# Side-chain changes in a minibinder against 8-oxo-dGTP diphosphatase

The target is 8-oxo-dGTP diphosphatase from *Flavobacterium lacus*; the binder is a minibinder of 63 residues.

Target sequence: MLNVTCAIILFQTKILVTQRSESMKLPLKWEFPGGKLEMGESEEACIIREIKEEINLNILPLKKLSNCIHDYGSFQINLIPFVAKHISGEIHLTEHKAYQLLDKKELLSLDWAEADLPIVEEFLKLEL

Starting binder sequence: MTDEEILAELRKSSEADKHIAYFLLIKEAKEGGELDEELIEIIKNFPALQEFQDIFSAFVEQQ

A model of the two together, with the target as the first chain:
Amino acid sequence: MLNVTCAIILFQTKILVTQRSESMKLPLKWEFPGGKLEMGESEEACIIREIKEEINLNILPLKKLSNCIHDYGSFQINLIPFVAKHISGEIHLTEHKAYQLLDKKELLSLDWAEADLPIVEEFLKLEL
Amino acid sequence: MTDEEILAELRKSSEADKHIAYFLLIKEAKEGGELDEELIEIIKNFPALQEFQDIFSAFVEQQ
């Protein structure tokens, strides 16, 4: 089982969402960005590092949401989601095809990766 | 406290990696002038940093 952090990034009043590239598994699906937890690395250190590397943003993880296990058949992932606040940096994508800054009510209009759907649902119930 | 003294205290925690990651993030934001009053208040009341709340509070308040 792979442990993978992801971040719901609060960019002012909007939520940053990213689109997987054509070359990735689940091409062109939308997701919350993140990456694999490394051995000996805390979840918070992981998501801070991954978002800096992938998007060039400094983020403060504010709140951890429920882990979400997703079964791809040949392997399972454990998504470890954080709500995080953008502190600094300008969006620059190194792996993803595109991004959007959306209102909370627009999130369900996207073609989400299946693994992310339970996280979207939990986030929509939060009062921030 | 100096940055080195802060890091030495954080290394004593069983969750040292987490606390060091937050310290370095906050330090970078402070040096870049990105810590506004909202962020300072968040950090001062931040549950993830509770073990070292006095240290983090003092750090964000010093100029």

Every structure and every outcome below is a computer prediction, taken from a model's own scoring of the interface, and nothing here was measured.

## D17K

The first mutation, D17K, replaced an aspartate on the binder's second helix with lysine in the starting design, which was the current lead. Predicted affinity decreased sharply, and the lead was kept. In the lead, D17 lay against the target's loop residue S42 and was modelled with two hydrogen bonds to it, one to the backbone and one to the side chain. For the mutant, the model settled on no reliable placement, so the contacts of K17 cannot be read. A likely reason is that lysine, longer and of opposite charge, could not replace the short acidic group that suited polar S42.

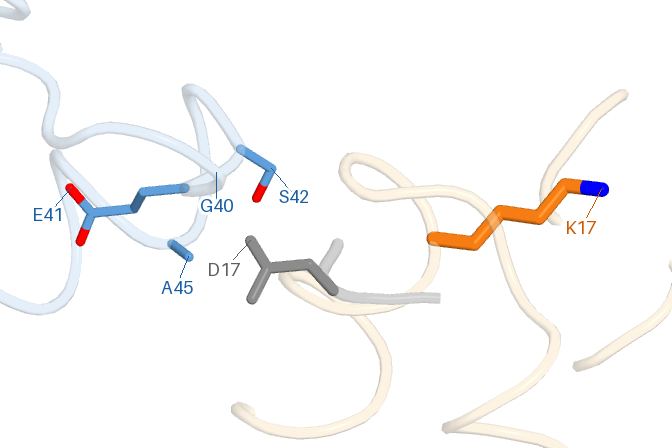
Close-up of D17K, with the old side chain in gray, the new one in orange and the target's G40, E41, S42 and A45 in blue; the mutant is laid onto the earlier design's pose. Only one of the repeated predictions is pictured each time, with dashes for its possible hydrogen bonds; the discussion ignores those that don't recur across predictions.

## E28P

E28P put a proline into the same helix, further along, in place of a glutamate. The mutant's predicted affinity fell by a large margin, and the lead stayed as it was. E28 had only slight contact with the target's K52 and N58, so little was there to lose directly. The modelled complex became uncertain as a whole, which leaves no trustworthy contacts for P28. Proline fits poorly within most helices, and a disturbed helix may have cost more than the lost side chain.

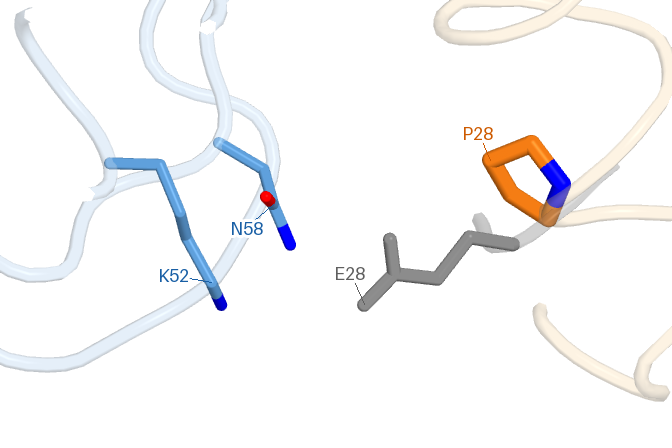
Close-up of E28P, laid onto the earlier design's pose, with the target's K52 and N58.

## Y22W

Y22W exchanged one large aromatic side chain for another in the middle of helix 2. Predicted affinity was far lower than the lead's, and the mutation was dropped. Y22 had been doing two jobs: it rested against the target's E44, L60 and P61, and its side chain formed a hydrogen bond to the backbone of P61. With tryptophan the prediction gave no dependable arrangement of the two proteins. Tryptophan keeps the aromatic character but is bulkier and has no hydroxyl, so the loss probably reflects a poorer fit, a missing hydrogen bond, or both.

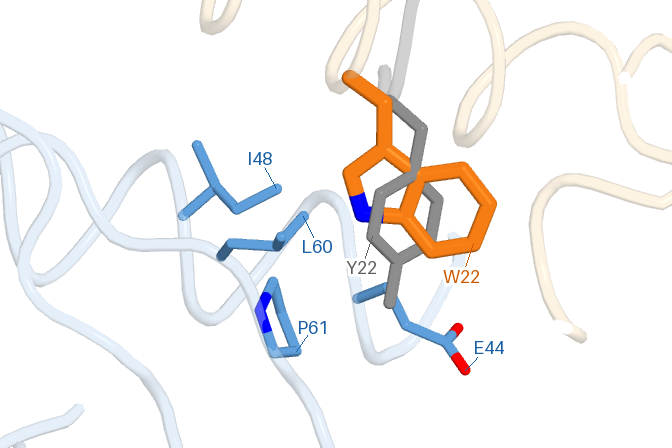
Close-up of Y22W, with the target's E44, I48, L60 and P61.

## E28Q

E28Q returned to the edge position on helix 2, this time with a side chain of nearly the same size but no charge. Once again predicted affinity decreased greatly, and E28 remained in the lead. The glutamate's light contact with the target's K52 and N58 was all that stood at this position beforehand, and the mutant's own pose was too uncertain to show what Q28 did. Losing a negative charge near the positively charged K52 may have contributed, but so faint a contact does not account for so large a drop.

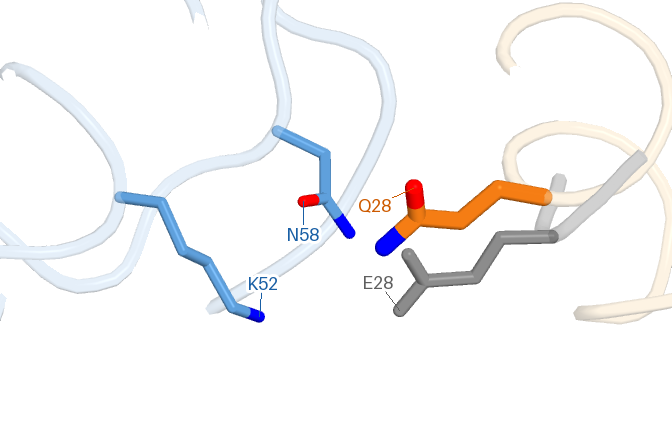
Close-up of E28Q, laid onto the earlier design's pose, with the target's K52 and N58.

## E34P

E34P changed a loop residue, replacing an acidic side chain with proline. It brought a steep decrease in predicted affinity, and the lead went unchanged. E34 sat against S88, a polar residue on one of the target's strands, without a modelled hydrogen bond or salt bridge. The mutant gave no pose firm enough to reveal a replacement contact. Proline's rigidity may have been unsuited to this loop, although the lost contact alone does not show that.

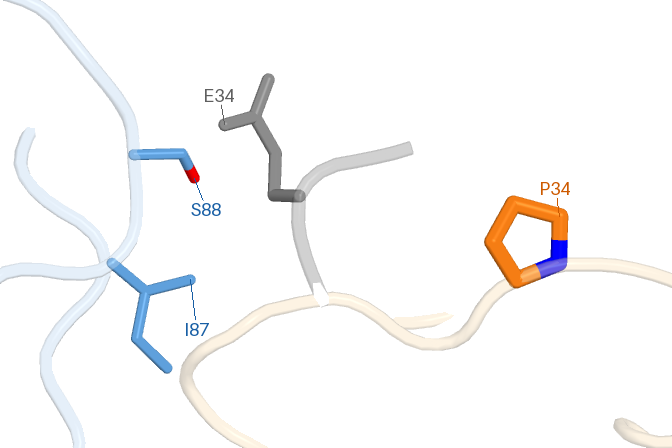
Close-up of E34P, laid onto the earlier design's pose, with the target's I87 and S88.

## K18E

K18E reversed the charge next to D17 on helix 2. Predicted affinity dropped heavily, so K18 was retained. In the lead, this lysine lay along the target's E44, an acidic residue at the edge of the interface. The mutant's placement was unreliable, and no contact could be assigned to E18. The simplest inference is electrostatic: lysine complements E44, whereas glutamate would bring a second negative charge to the same place.

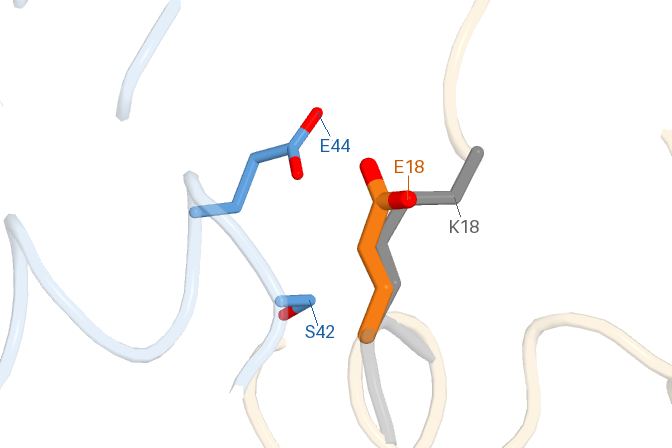
Close-up of K18E, laid onto the earlier design's pose, with the target's S42 and E44.

## E34A

E34A cut the loop glutamate back to a small, uncharged side chain. Predicted affinity increased, and the mutant became the current lead. Direct contact actually shrank: where E34 had rested against the target's S88, A34 only grazed S88 and its neighbour I87. The glutamate had therefore been making contact without an evident polar partner. Removing a charge that had no opposite charge to meet may have helped, though the contacts do not prove it.

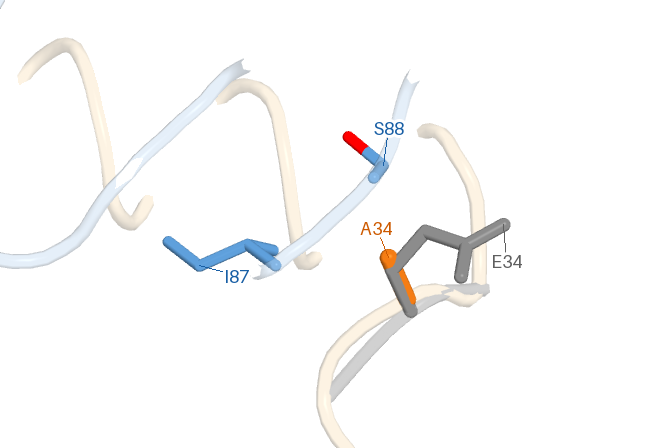
Close-up of E34A, with the target's I87 and S88.

## D17K in the E34A background

D17K was then tried on the new lead, which carried A34. The result was another severe decrease in predicted affinity, and D17 stayed. The aspartate still held its two modelled hydrogen bonds to the target's S42, one to the backbone and one to the side chain. Lysine again left the model without a settled complex. The change at position 34 had not made the site tolerant of a long, positively charged residue, which fits the earlier inference that S42 is better served by a short acidic one.

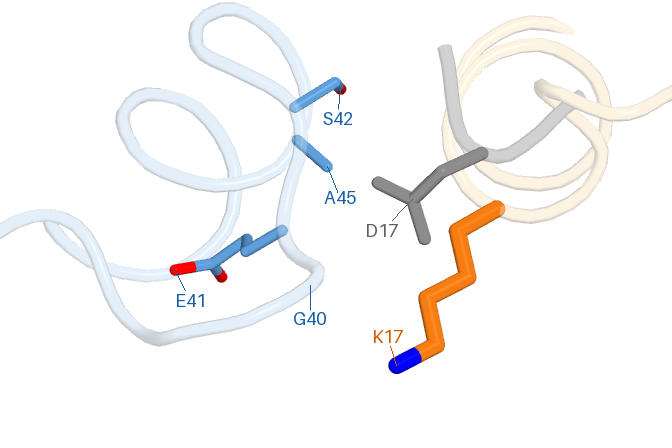
Close-up of D17K in the E34A background, with the target's G40, E41, S42 and A45.

## K18E in the E34A background

K18E was also repeated on the lead with A34. Its predicted affinity was much lower than the lead's, and the mutation was not carried forward. This time the pose could be read. E18 still lay against the target's E44, but now with like charges close together. Contacts elsewhere went too: the binder's E38 no longer formed its salt bridge with the target's K85, and L39 no longer touched I87. Repulsion between E18 and E44 is the likely starting point, and the distant losses suggest that the binder shifted as a whole.

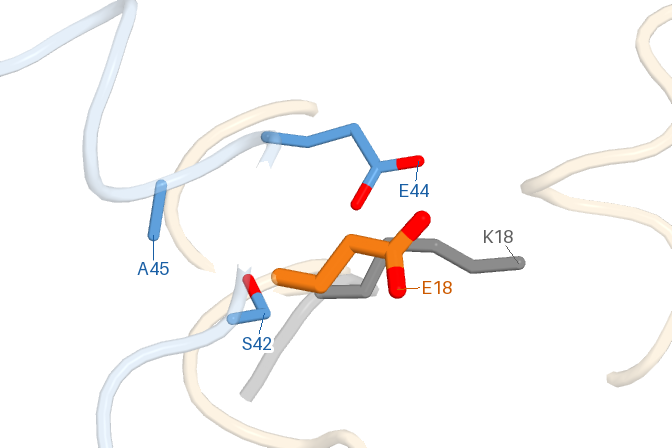
Close-up of K18E in the E34A background, with the target's S42, E44 and A45.

## I43A

I43A trimmed a hydrophobic side chain on the binder's third helix. Predicted affinity decreased by a wide margin, and the lead kept its isoleucine. I43 had made only marginal contact with the target's L60, and A43 had no lasting contact with the target at all. In addition, the binder's L25, on helix 2, lost its contact with I59. Alanine is much smaller, so it may have left a gap that loosened the hydrophobic packing nearby. The direct contact at position 43 was too slight to explain the result by itself.

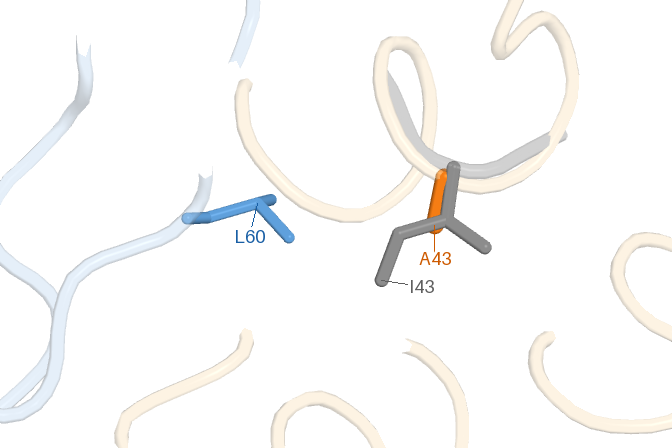
Close-up of I43A, with the target's L60.

## Y22L

Y22L replaced the central tyrosine with a smaller, purely hydrophobic residue. This mutant, too, had far lower predicted affinity than the lead, which kept Y22. The tyrosine's contacts with the target's E44, L60 and P61, and its hydrogen bond to the backbone of P61, were the interactions at stake. No credible pose emerged for L22. Leucine could still offer a greasy surface to L60 and P61, but it has neither a ring nor a hydroxyl. Since tryptophan had failed to substitute as well, the hydroxyl is a plausible common factor.

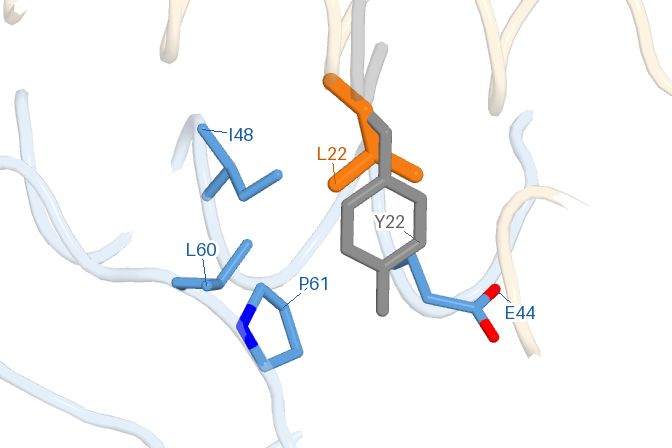
Close-up of Y22L, with the target's E44, I48, L60 and P61.

## L39R

L39R placed a long, positively charged side chain on helix 3 where a leucine had been. Predicted affinity fell drastically, and the mutation was discarded. L39 had packed against the target's K85 and I87, neighbours on the same face of the interface. The model could not place the mutant with any certainty. Arginine would set a positive charge beside K85 and give up the hydrophobic match with I87, and either effect could be expected to weaken binding.

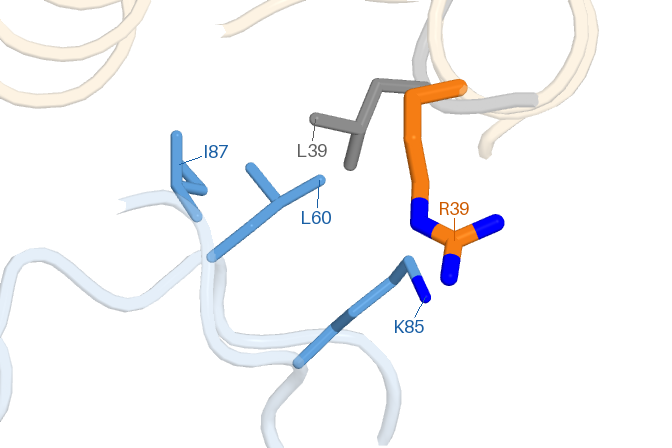
Close-up of L39R, laid onto the earlier design's pose, with the target's L60, K85 and I87.

## E38N

E38N removed the negative charge from the residue just before L39. Predicted affinity decreased, though less severely than with L39R, and E38 was kept. The glutamate had packed against the target's K85 and formed a salt bridge with it. N38 kept only a passing contact with that lysine. Asparagine is shorter and neutral, so it could not maintain the salt bridge, and this loss offers a direct explanation for the weaker prediction.

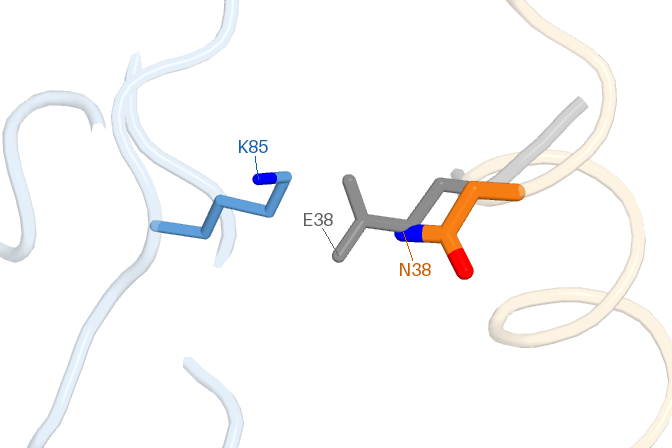
Close-up of E38N, with the target's K85.

## K18N

K18N swapped the helix 2 lysine for a shorter, neutral, polar residue. The predicted affinity of this mutant was also far below that of the lead, so position 18 stayed as lysine. K18 had lain against the target's E44. The prediction offered no clear position for the mutant, leaving the contacts of N18 unknown. Asparagine avoids the like-charge clash expected of glutamate, yet it lacks lysine's positive charge and length. That is consistent with E44 favouring a positively charged partner.

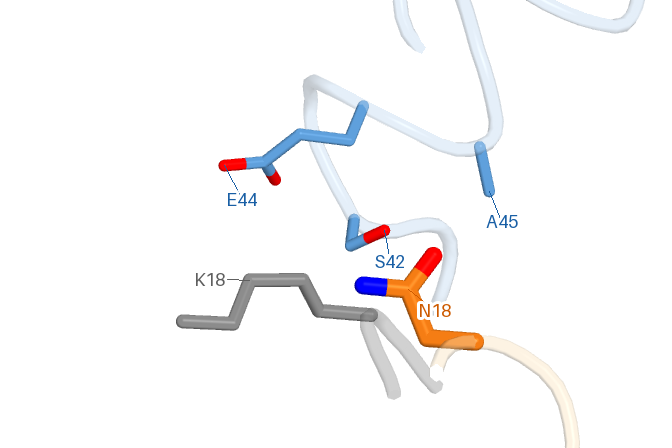
Close-up of K18N, with the target's S42, E44 and A45.

## L39I

L39I was a subtle change on helix 3, from one hydrophobic residue to another of the same size but different branching. Even so, predicted affinity decreased strongly, and L39 was retained. The leucine's contacts with the target's K85 and I87 were the ones at risk, and the model found no convincing pose in which to see whether I39 kept them. Charge and polarity cannot be the cause here. Side-chain shape may matter at this site, but the contacts do not settle the question.

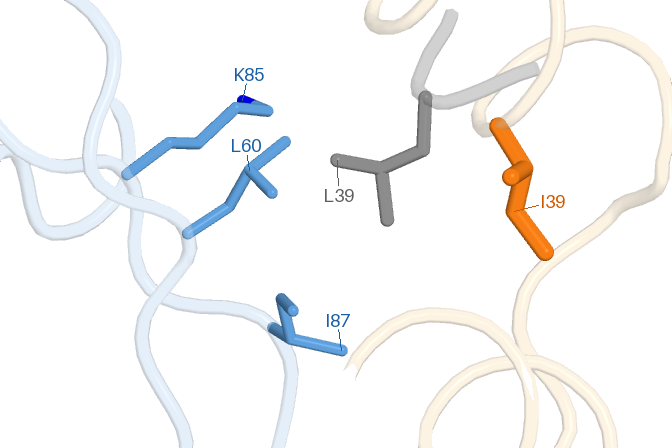
Close-up of L39I, laid onto the earlier design's pose, with the target's L60, K85 and I87.

## E28R

E28R reversed the charge at the edge position on helix 2. Predicted affinity was again greatly reduced, and the glutamate remained. E28 touched the target's K52 and N58 only lightly, and no sound pose was obtained for R28. A positive charge near K52 would be expected to repel it, whereas glutamate would not. As with the neutral glutamine, though, the size of the effect goes beyond what such a slight contact would suggest.

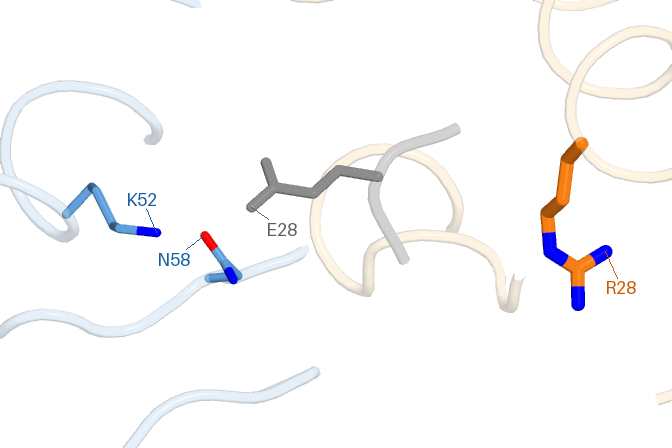
Close-up of E28R, laid onto the earlier design's pose, with the target's K52 and N58.

## F46L

F46L replaced an aromatic residue in a binder loop with a smaller hydrophobic one. Predicted affinity increased, and the mutant, now carrying both A34 and L46, became the current lead. F46 had packed against L62 on one of the target's strands, and L46 did the same. The contact therefore survived the loss of the ring. Leucine may simply fit more comfortably beside another leucine, but the listed contact is unchanged and does not explain the gain.

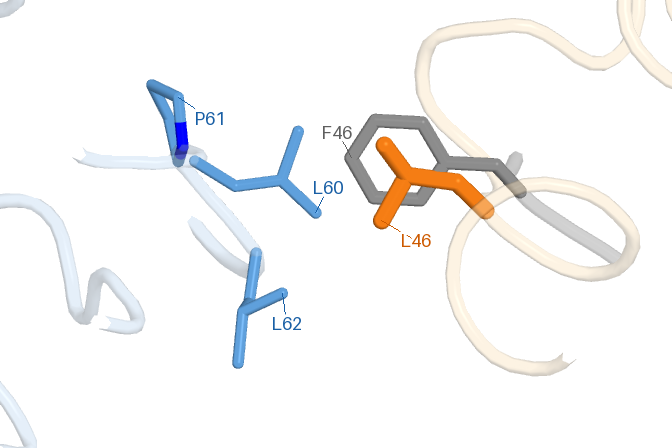
Close-up of F46L, with the target's L60, P61 and L62.

## K18L

K18L tested a hydrophobic side chain at position 18 on the newest lead. Predicted affinity decreased markedly, to far below the lead's, and K18 was kept. L18 still packed against the target's E44, just as the lysine had. Contact was preserved while charge was lost, which points to lysine's positive charge as the feature that suits acidic E44. The poor results with glutamate and asparagine agree with that reading.

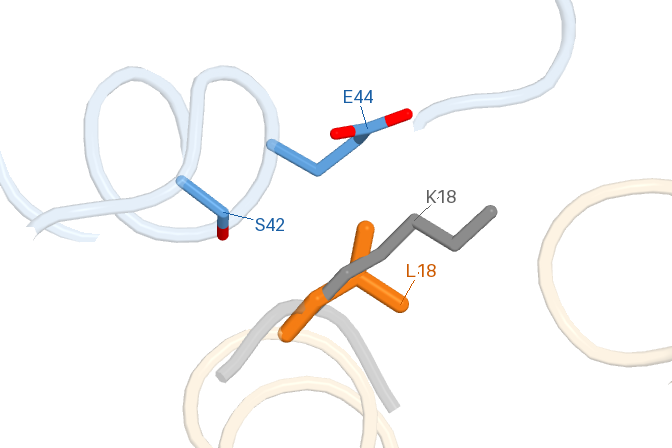
Close-up of K18L, with the target's S42 and E44.

## The final design

The best design overall was the starting binder with E34A/F46L. Its predicted affinity was much increased relative to the start, and its modelled interface was well defined.

Final binder sequence: MTDEEILAELRKSSEADKHIAYFLLIKEAKEGGALDEELIEIIKNLPALQEFQDIFSAFVEQQ

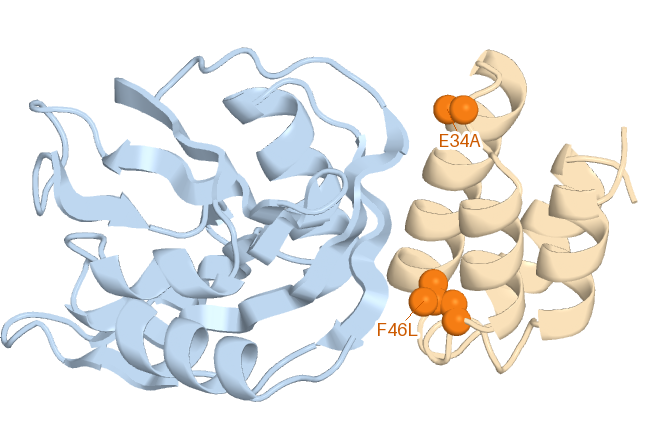
The whole final complex, with the target in pale blue, the binder in pale orange and the side chains that differ from the start shown as orange spheres.

## What this target wants from a binder

The predictions favor a binder whose second helix meets the target with a polar edge and a mixed centre. At position 17, a short acidic side chain suits S42, and lysine was predicted to be much worse in both backgrounds. At position 18, a positive charge suits E44; acidic, neutral polar and hydrophobic replacements all did badly, even when contact was kept. At position 22, tyrosine combines packing against E44, L60 and P61 with a hydrogen bond to the backbone of P61, and neither tryptophan nor leucine could stand in for it. A21 and L25, which were never mutated, complete this side by packing against A45 and against a hydrophobic patch of I48, I59, L60 and I87.

On the third helix, the predictions favor an acidic residue at 38 to pair with K85, and leucine at 39 to cover K85 and I87. Arginine at 39 should be avoided, and even isoleucine was poorly tolerated. I42, also untested, packs against K85. I43 is worth keeping large and hydrophobic, although its direct contact is small.

The loops allowed more freedom. A small, neutral residue at 34 was preferred to glutamate, while proline there was not tolerated. At 46, leucine was preferred to phenylalanine against L62.

Position 28 calls for caution. Proline, glutamine and arginine were all predicted to be much worse than glutamate, yet its contacts are too faint to say why. The broader lesson is that more contact is not always better: E34A improved the prediction while touching less, and K18L worsened it while still touching E44. For this target, the predictions favor matching charge and shape over simply filling space.